Reshaping a nanobody against Gll1955

A phenylalanine in a loop between helices is the landmark of this site on Gll1955, a protein from Gloeobacter. Around it lies a largely helical surface with both oily and charged side chains.

Target: MNAPPYSLAAKELANAEALQELIISLLVESLEEEQIDPEDIDLRQPLGSYGLSSVQALVLLGKLEKQVGFALSPTVLWNYPTIQALAGWLVEEIEAAAHRQEI

Starting nanobody: QVQLVESGGGLVQAGGTLKLSCAASGSISSILVMAWYRQAPGKQRELVASILGDSVTNYADSVKGRFTISKDNAENTLYLRMNSLKPEDTAVYYCKAFTIPLRDGADYWGQGTQVTVSS

Backbone model:
Amino acid sequence: MNAPPYSLAAKELANAEALQELIISLLVESLEEEQIDPEDIDLRQPLGSYGLSSVQALVLLGKLEKQVGFALSPTVLWNYPTIQALAGWLVEEIEAAAHRQEI
Amino acid sequence: QVQLVESGGGLVQAGGTLKLSCAASGSISSILVMAWYRQAPGKQRELVASILGDSVTNYADSVKGRFTISKDNAENTLYLRMNSLKPEDTAVYYCKAFTIPLRDGADYWGQGTQVTVSS
Repeated sequence: MNAPPYSLAAKELANAEALQELIISLLVESLEEEQIDPEDIDLRQPLGSYGLSSVQALVLLGKLEKQVGFALSPTVLWNYPTIQALAGWLVEEIEAAAHRQEI
Repeated sequence: QVQLVESGGGLVQAGGTLKLSCAASGSISSILVMAWYRQAPGKQRELVASILGDSVTNYADSVKGRFTISKDNAENTLYLRMNSLKPEDTAVYYCKAFTIPLRDGADYWGQGTQVTVSS
């Protein structure tokens, strides 16, 4: 039995909810000194409102880039400043990249 | 390109434990998703567990609470720890990587590792 098409697997395994959870884990890690409960994180609140310094934000972006496996411009955090918006954008980028591989 | 080799299978009694390994020939730290699949004789290949990035795991309902997926980026190895094994877990287990962009070998299945659970 052949594996499902690559774009279908990417869509099912790297969906918005999973990517939100990934970003939450990185945010909590970045704010370890604050001891933030992941359950208290609001997906619709701007990342900057959690008190991330510019350096912490760039480190978070670098970790995210490493884990998703493609480059992320620093402007992404400016354009998609909430966990919900960032995850939504990532889903679309991953799906587009996966579709290009199949075509 | 990333090549994956599964090991750690064997014969075990029901209720037993096994730990499967998937050794990679290259770095796994930048792989979007890694997963374990299994295929029993005469059955369709099914997803067992997946890990997105380094932390976000998902499991098939039939293995939740019994199996644990993990990866070790320093050792370039994906693991599946299987507890409370049942005869219905008997299958060939396969490791797979999903990368962006697709690397040579990413769509190929390896030989797998046989897990046999006796009653």

Residues are numbered sequentially along each chain, not by an antibody scheme. All structures and effects here are computed, with each outcome drawn from a comparison of modelled interfaces rather than from measurement. Replacements are always in the binder and are made on the reference, the best design so far, which begins as the starting nanobody.

What does Leu102→Arg + Asp104→Glu + Ala106→Glu do in CDR3? Leu102 rests against the target's Tyr6 and Gln101, while the other two have no lasting contact.

Prediction: Predicted affinity decreases sharply, and no reliable pose emerges. The added charges may disturb the loop, but their effects cannot be separated.

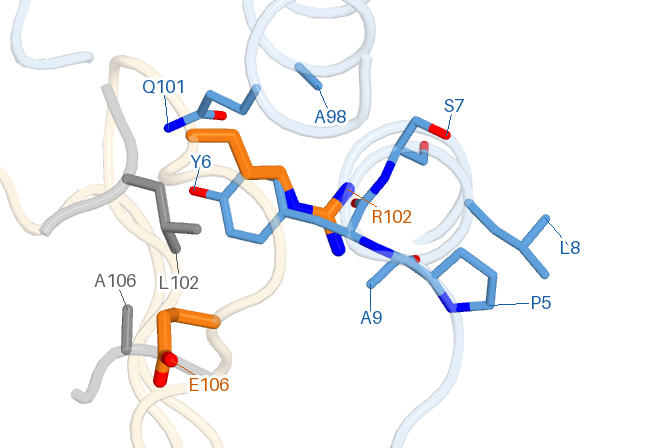
Leu102→Arg + Ala106→Glu overlaid on the reference pose near target Tyr6 and Gln101, with old side chains gray, new ones orange and target residues blue. The close-ups each come from a single predicted structure, whose polar contacts are dashed; the description keeps to bonds found in a majority of the models.

How does Leu52→Ile + Ile100→Leu fare? Leu52 in CDR2 lies on the target's Ala14, Ala18 and Leu19, and Ile100 in CDR3 on its Tyr6, Phe70, Ala97 and Ala98.

Prediction: This is a far poorer predicted binder, with no trustworthy placement. Both replacements only move a branch point, so shape probably matters at one or both positions.

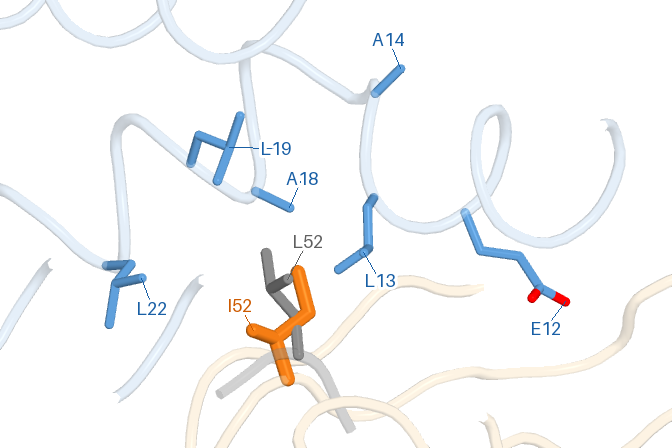
Leu52→Ile beside target Ala14, Ala18 and Leu19.

What follows from Leu102→Pro + Ala106→Gln? Leu102 touches the target's Tyr6 and Gln101, and Ala106 has no regular partner.

Prediction: The pair is expected to help, and this design becomes the reference. Pro102 meets the target's Phe70, and Gln106 grazes its Tyr6. The binder's Pro101 gains target Ala97 and Gln101, while Ile100 leaves Ala97 and Ala98. CDR3 seems to settle differently, though neither replacement can be credited alone.

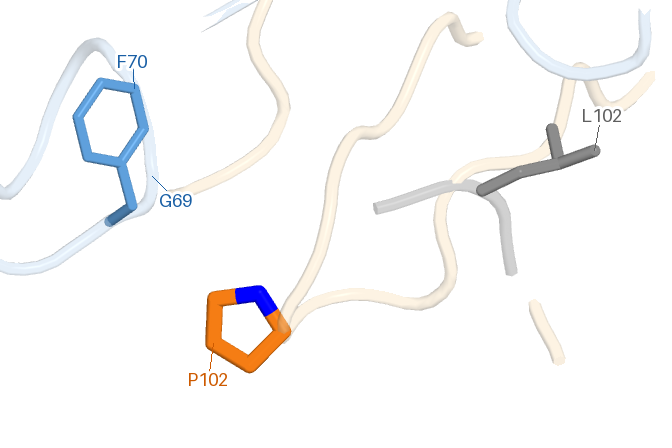
Leu102→Pro near target Gly69 and Phe70, with the old binder overlaid on the new pose.

And Ser30→Asn + Pro102→Gly + Asp104→Ile? Ser30 in CDR1 brushes the target's Lys66, Val68 and Gly69, Pro102 sits against its Phe70, and Asp104 just reaches its Gln101.

Prediction: Predicted affinity increases, making this the new reference. Asn30 stays peripheral, Gly102 has no steady contact, and Ile104 lies along the target's Arg100. The binder's Arg103 takes up Phe70, Ile100 regains Ala97, and Phe98 trades Ala9 and Leu13 for Ala98, while Leu32 loses Ala14. Glycine may free the loop to rearrange as isoleucine covers the hydrocarbon part of the target's arginine.

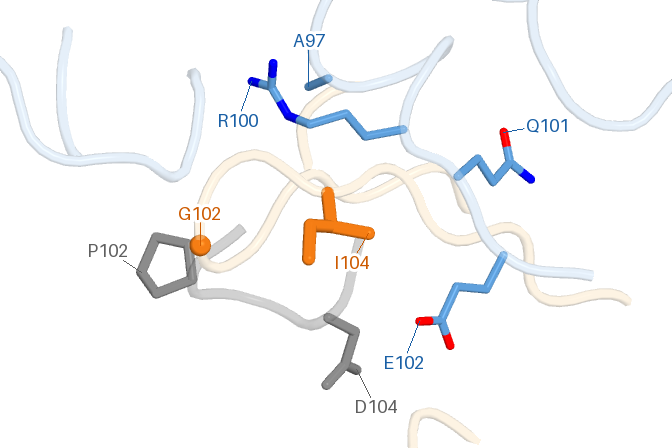
Asp104→Ile + Pro102→Gly near target Arg100 and Gln101, with the old binder overlaid on the new pose.

What about Thr99→Ser + Pro101→Arg + Arg103→Gly? Thr99 has no stable contact, and Pro101 skims the target's Gly69. Arg103 lies on Phe70, forms a salt bridge with Glu93, and hydrogen bonds to the Ala71 backbone and, through its own backbone, to Arg100.

Prediction: Predicted affinity is essentially unchanged, so the reference stays. Gly103 keeps only the backbone bond, Ser99 and Arg101 find no partners, and the binder's Ser55 and Trp109 lose their contacts. Gains may compensate, as Asn30 bonds to the target's Gly69 backbone and Ile100 reaches its Ile94.

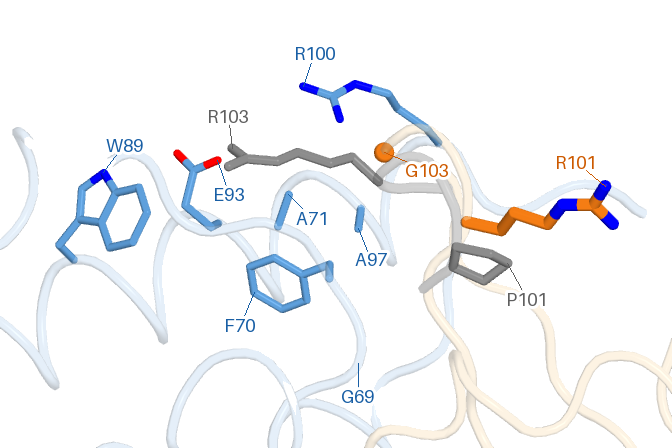
Arg103→Gly + Pro101→Arg near target Phe70, Ala71 and Glu93.

How does Ser50→Leu + Ile100→Leu + Ile104→Val compare? Ser50 in CDR2 touches the target's Leu13, Ile100 its Phe70 and Ala97, and Ile104 its Arg100.

Prediction: The combination is expected to hurt. Leu50 and Val104 keep the same partners, but Leu100 misses Ala97, and framework Trp109 leaves the target's Ala3. Leucine may fit beside Phe70 less well than isoleucine.

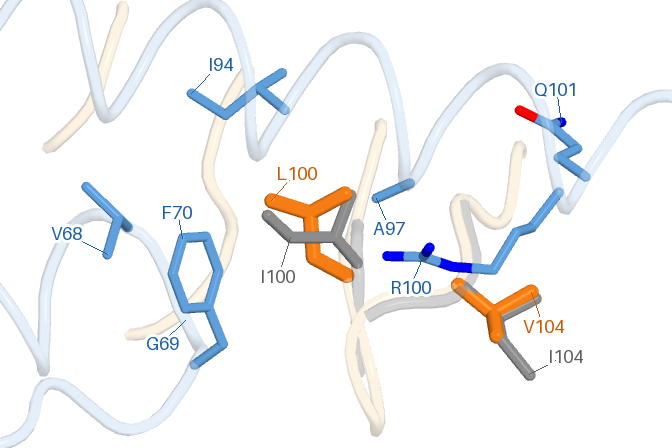
Ile100→Leu + Ile104→Val near target Phe70, Ala97 and Arg100.

What happens with Leu32→Asp + Leu52→Asp + Arg103→Lys? Leu32 in CDR1 covers the target's Val68 and Ile94, Leu52 its Ala14, Ala18 and Leu19, and Arg103 spans Phe70, Ala71, Glu93 and Arg100.

Prediction: Predicted affinity decreases steeply, leaving no credible pose. Carboxylates on oily surfaces are the likelier cause, since an earlier design tolerates losing the Arg103 side chain.

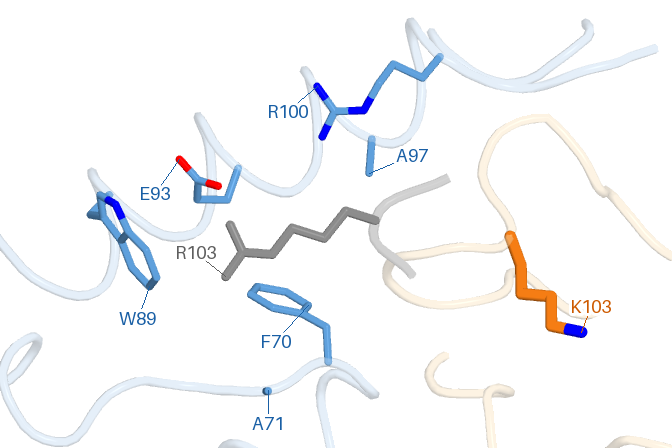
Arg103→Lys overlaid on the reference pose near target Phe70 and Glu93.

Where does Ile31→Val + Val33→Phe + Asp54→Phe lead? Ile31 grazes the target's Gln67, Val33 touches its Leu13, and Asp54 lies against Gln67 and hydrogen bonds to it through the binder backbone.

Prediction: The result is a much poorer predicted binder. All three keep their partners, and the binder's Tyr37 and Phe98 gain target Glu12 and Leu13. However, Ser50 loses Leu13, Leu52 loses Ala14, and Ser55 loses its bond to Ser25. The bulky rings may displace CDR2.

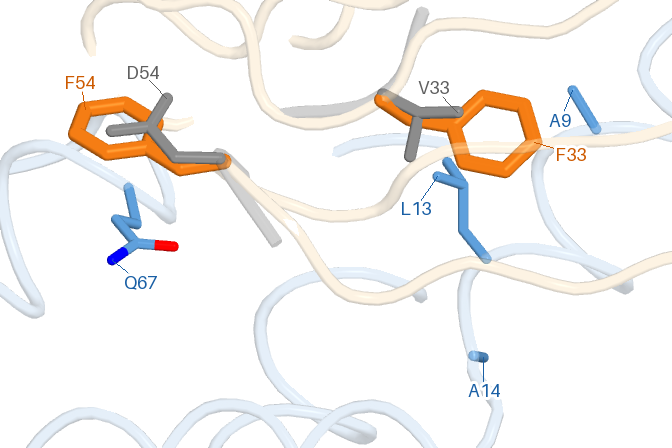
Asp54→Phe + Val33→Phe beside target Gln67 and Leu13.

What is the effect of Ile31→Val + Ser50→Asn + Gly105→Asn? Ile31 brushes the target's Gln67, Ser50 meets its Leu13, and Gly105 forms a backbone-to-backbone hydrogen bond with its Ala97.

Prediction: This is expected to hurt badly, and the pose becomes uncertain. A side chain at 105 may obstruct the close backbone approach, though Asn50 could also suit Leu13 poorly.

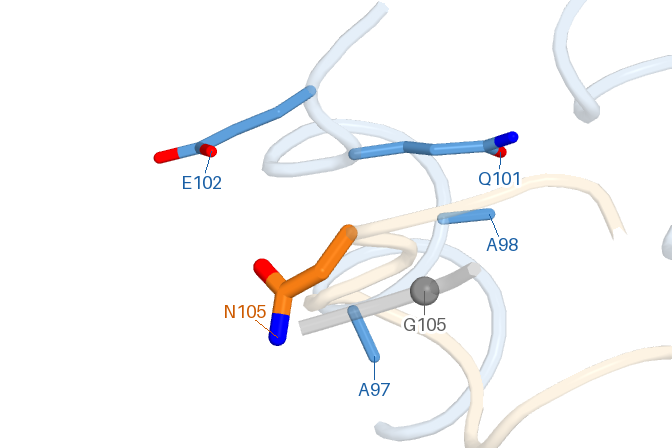
Gly105→Asn overlaid on the reference pose near target Ala97 and Gln101.

How about Ser29→Asp + Ile104→Leu + Gly105→Thr? Ser29 lightly touches the target's Lys66 and Gln67, Ile104 lies along its Arg100, and Gly105 bonds to its Ala97.

Prediction: Predicted affinity decreases greatly, with no dependable pose. Branched threonine may be unable to adopt glycine's backbone shape, although it is not tested alone.

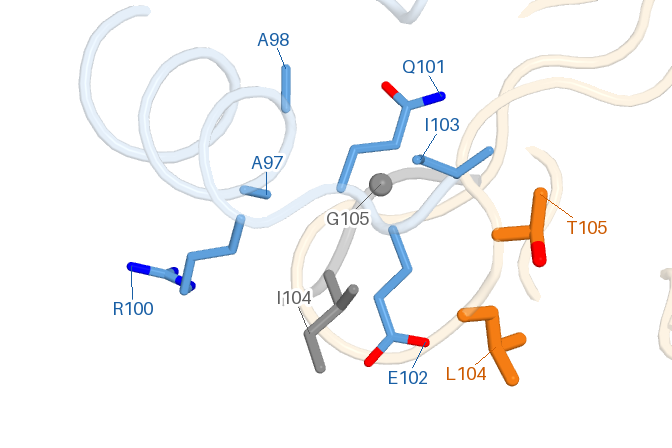
Gly105→Thr + Ile104→Leu overlaid on the reference pose near target Ala97 and Arg100.

What comes of Ser29→Trp + Gly53→Lys + Gly105→Asp? Ser29 skims the target's Lys66 and Gln67, Gly53 just reaches Gln67, and Gly105 pairs with the Ala97 backbone.

Prediction: The design is a far poorer predicted binder and cannot be placed reliably. Each replacement adds bulk, and the recurring loss of Gly105 suggests limited room there.

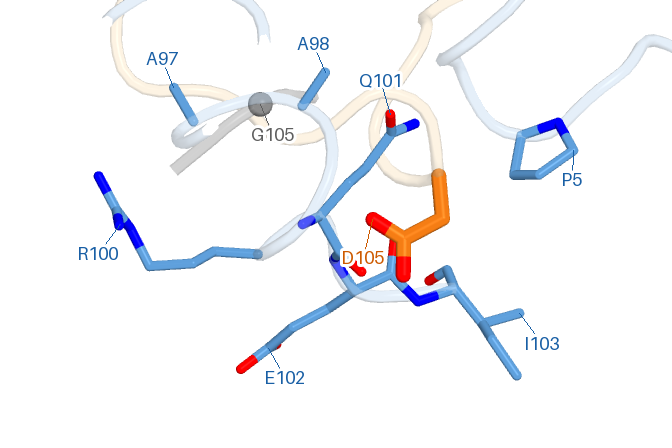
Gly105→Asp overlaid on the reference pose near target Ala97 and Ala98.

What does Ser50→Arg + Ser55→Arg do in CDR2? Ser50 adjoins the target's Leu13, and Ser55 hydrogen bonds to its Ser25.

Prediction: The pair is expected to hurt severely, and no convincing pose remains. Long, charged side chains probably fit poorly where small serines sit against the target.

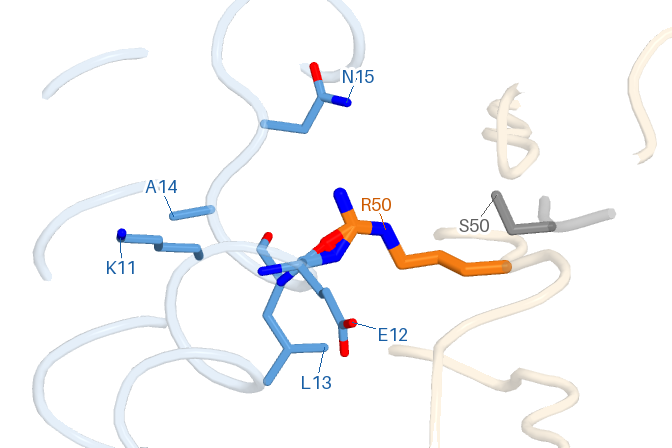
Ser50→Arg beside target Glu12, Leu13 and Ala14.

And Ser50→Val + Asp54→Glu? Ser50 contacts the target's Leu13, while Asp54 rests on its Gln67 and makes a backbone hydrogen bond to it.

Prediction: Predicted affinity decreases markedly. Both new residues keep those contacts, while Ser55 loses target Ser25 and Trp109 loses Ala3. The same losses occur in an earlier neutral design, so the contacts do not explain this drop.

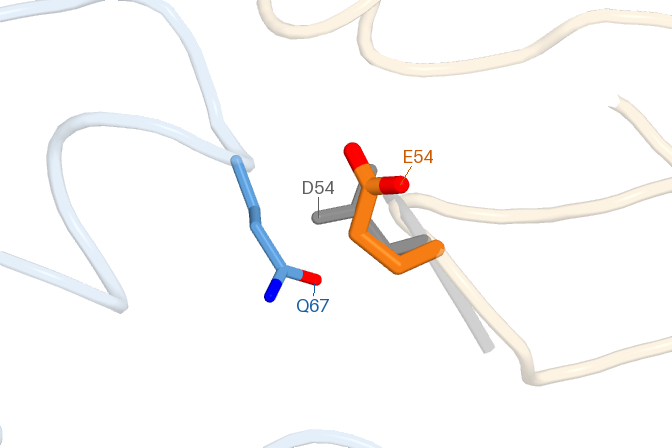
Asp54→Glu beside target Gln67.

How does Ile100→Val + Gln106→Glu turn out? Ile100 sits against the target's Phe70 and Ala97, and Gln106 brushes its Gln101.

Prediction: This is a much poorer predicted binder, lacking a clear pose. Valine may underfill the space, or the added negative charge may be unfavorable.

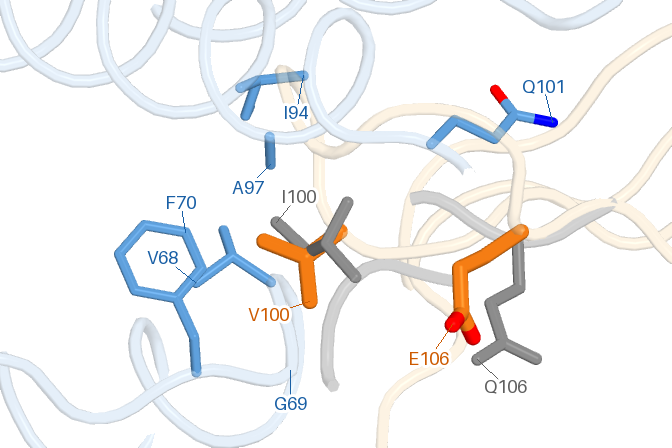
Ile100→Val + Gln106→Glu overlaid on the reference pose near target Phe70, Ala97 and Gln101.

What of Ile100→Val + Asp107→Tyr? Ile100 touches the target's Phe70 and Ala97, and Asp107 hydrogen bonds to its Gln101.

Prediction: Predicted affinity decreases sharply, again without a reliable pose. Val100 is common to this design and the previous one, making it a suspect, but tyrosine may also break the bond to Gln101.

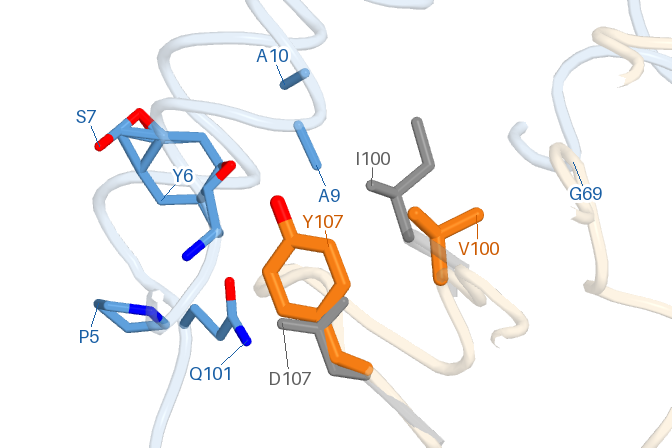
Ile100→Val + Asp107→Tyr overlaid on the reference pose near target Tyr6 and Gln101.

What results from Ile100→Leu + Pro101→Leu + Asp107→Ser? Ile100 meets the target's Phe70 and Ala97, Pro101 grazes its Gly69, and Asp107 bonds to its Gln101.

Prediction: These replacements are expected to hurt greatly, and the placement is unresolved. An earlier design tolerates losing Pro101, which points tentatively to positions 100 and 107.

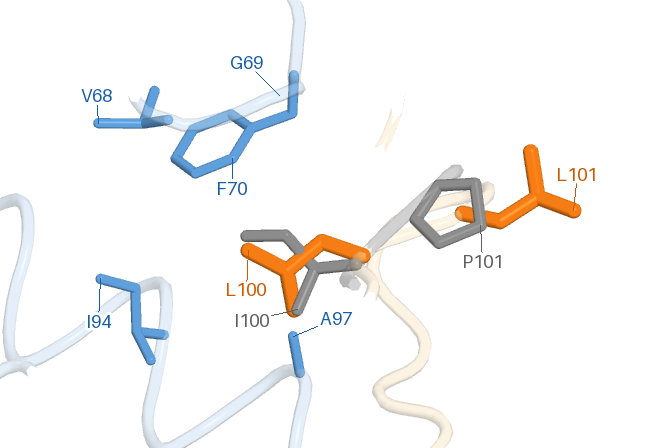
Ile100→Leu + Pro101→Leu near target Gly69, Phe70 and Ala97.

How does Val33→Tyr + Lys96→Met fare? Val33 lies on the target's Leu13, and Lys96 just reaches its Ala9.

Prediction: It is a poorer predicted binder. Tyr33 spreads over Ala9, Glu12 and Leu13, Met96 settles on Ala9, and the binder's Leu32, Asn58 and Phe98 gain contacts. Yet Trp109 loses Ala3, and, as with Phe33, Ser50 loses Leu13 and Leu52 loses Ala14. A ring at 33 may push CDR2 aside.

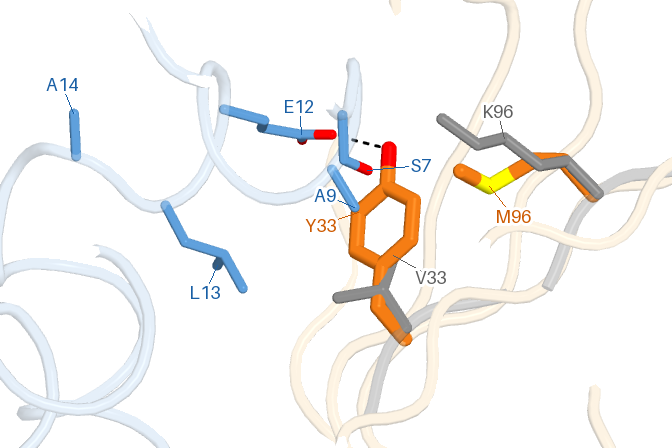
Val33→Tyr + Lys96→Met near target Ala9, Glu12 and Leu13.

The best design overall carries Ser30→Asn + Leu102→Gly + Asp104→Ile + Ala106→Gln. It is a far better predicted binder than the start, with moderate confidence in its modelled interface.

Final nanobody: QVQLVESGGGLVQAGGTLKLSCAASGSISNILVMAWYRQAPGKQRELVASILGDSVTNYADSVKGRFTISKDNAENTLYLRMNSLKPEDTAVYYCKAFTIPGRIGQDYWGQGTQVTVSS

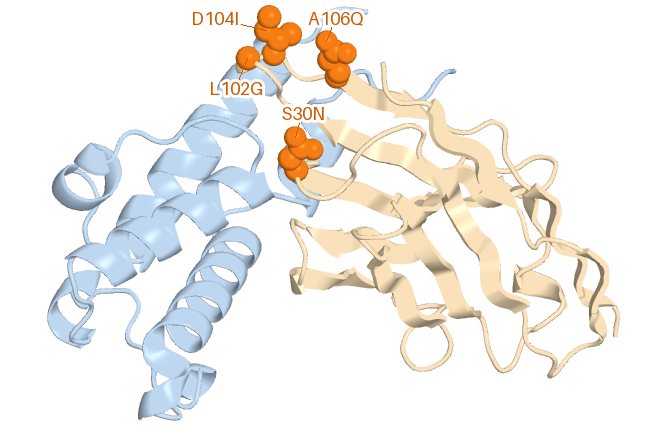
The final complex, with the target pale blue, the binder pale orange and side chains that differ from the start as orange spheres.

Because replacements come in groups, the preferences of single positions are inferred. The predictions favor aliphatic binder residues on the target's oily patches: Leu32 on Val68 and Ile94, Leu52 on Ala14, Ala18 and Leu19, and Ile100 on Phe70 and Ala97. They favor compact Val33 and Ser50 beside the target's Leu13, with Asp54 retained at Gln67 and Ser55 at Ser25.

In CDR3, they favor flexible Gly102, nonpolar Ile104 along the target's Arg100, Gly105 against the Ala97 backbone, and Asp107 bonding to Gln101. The binder's Arg103 is well connected but appears replaceable. The changes they disfavor are charges on the oily patches, rings at 33, larger residues at 50, any of the tested side chains at 105, and even leucine or valine in place of Ile100.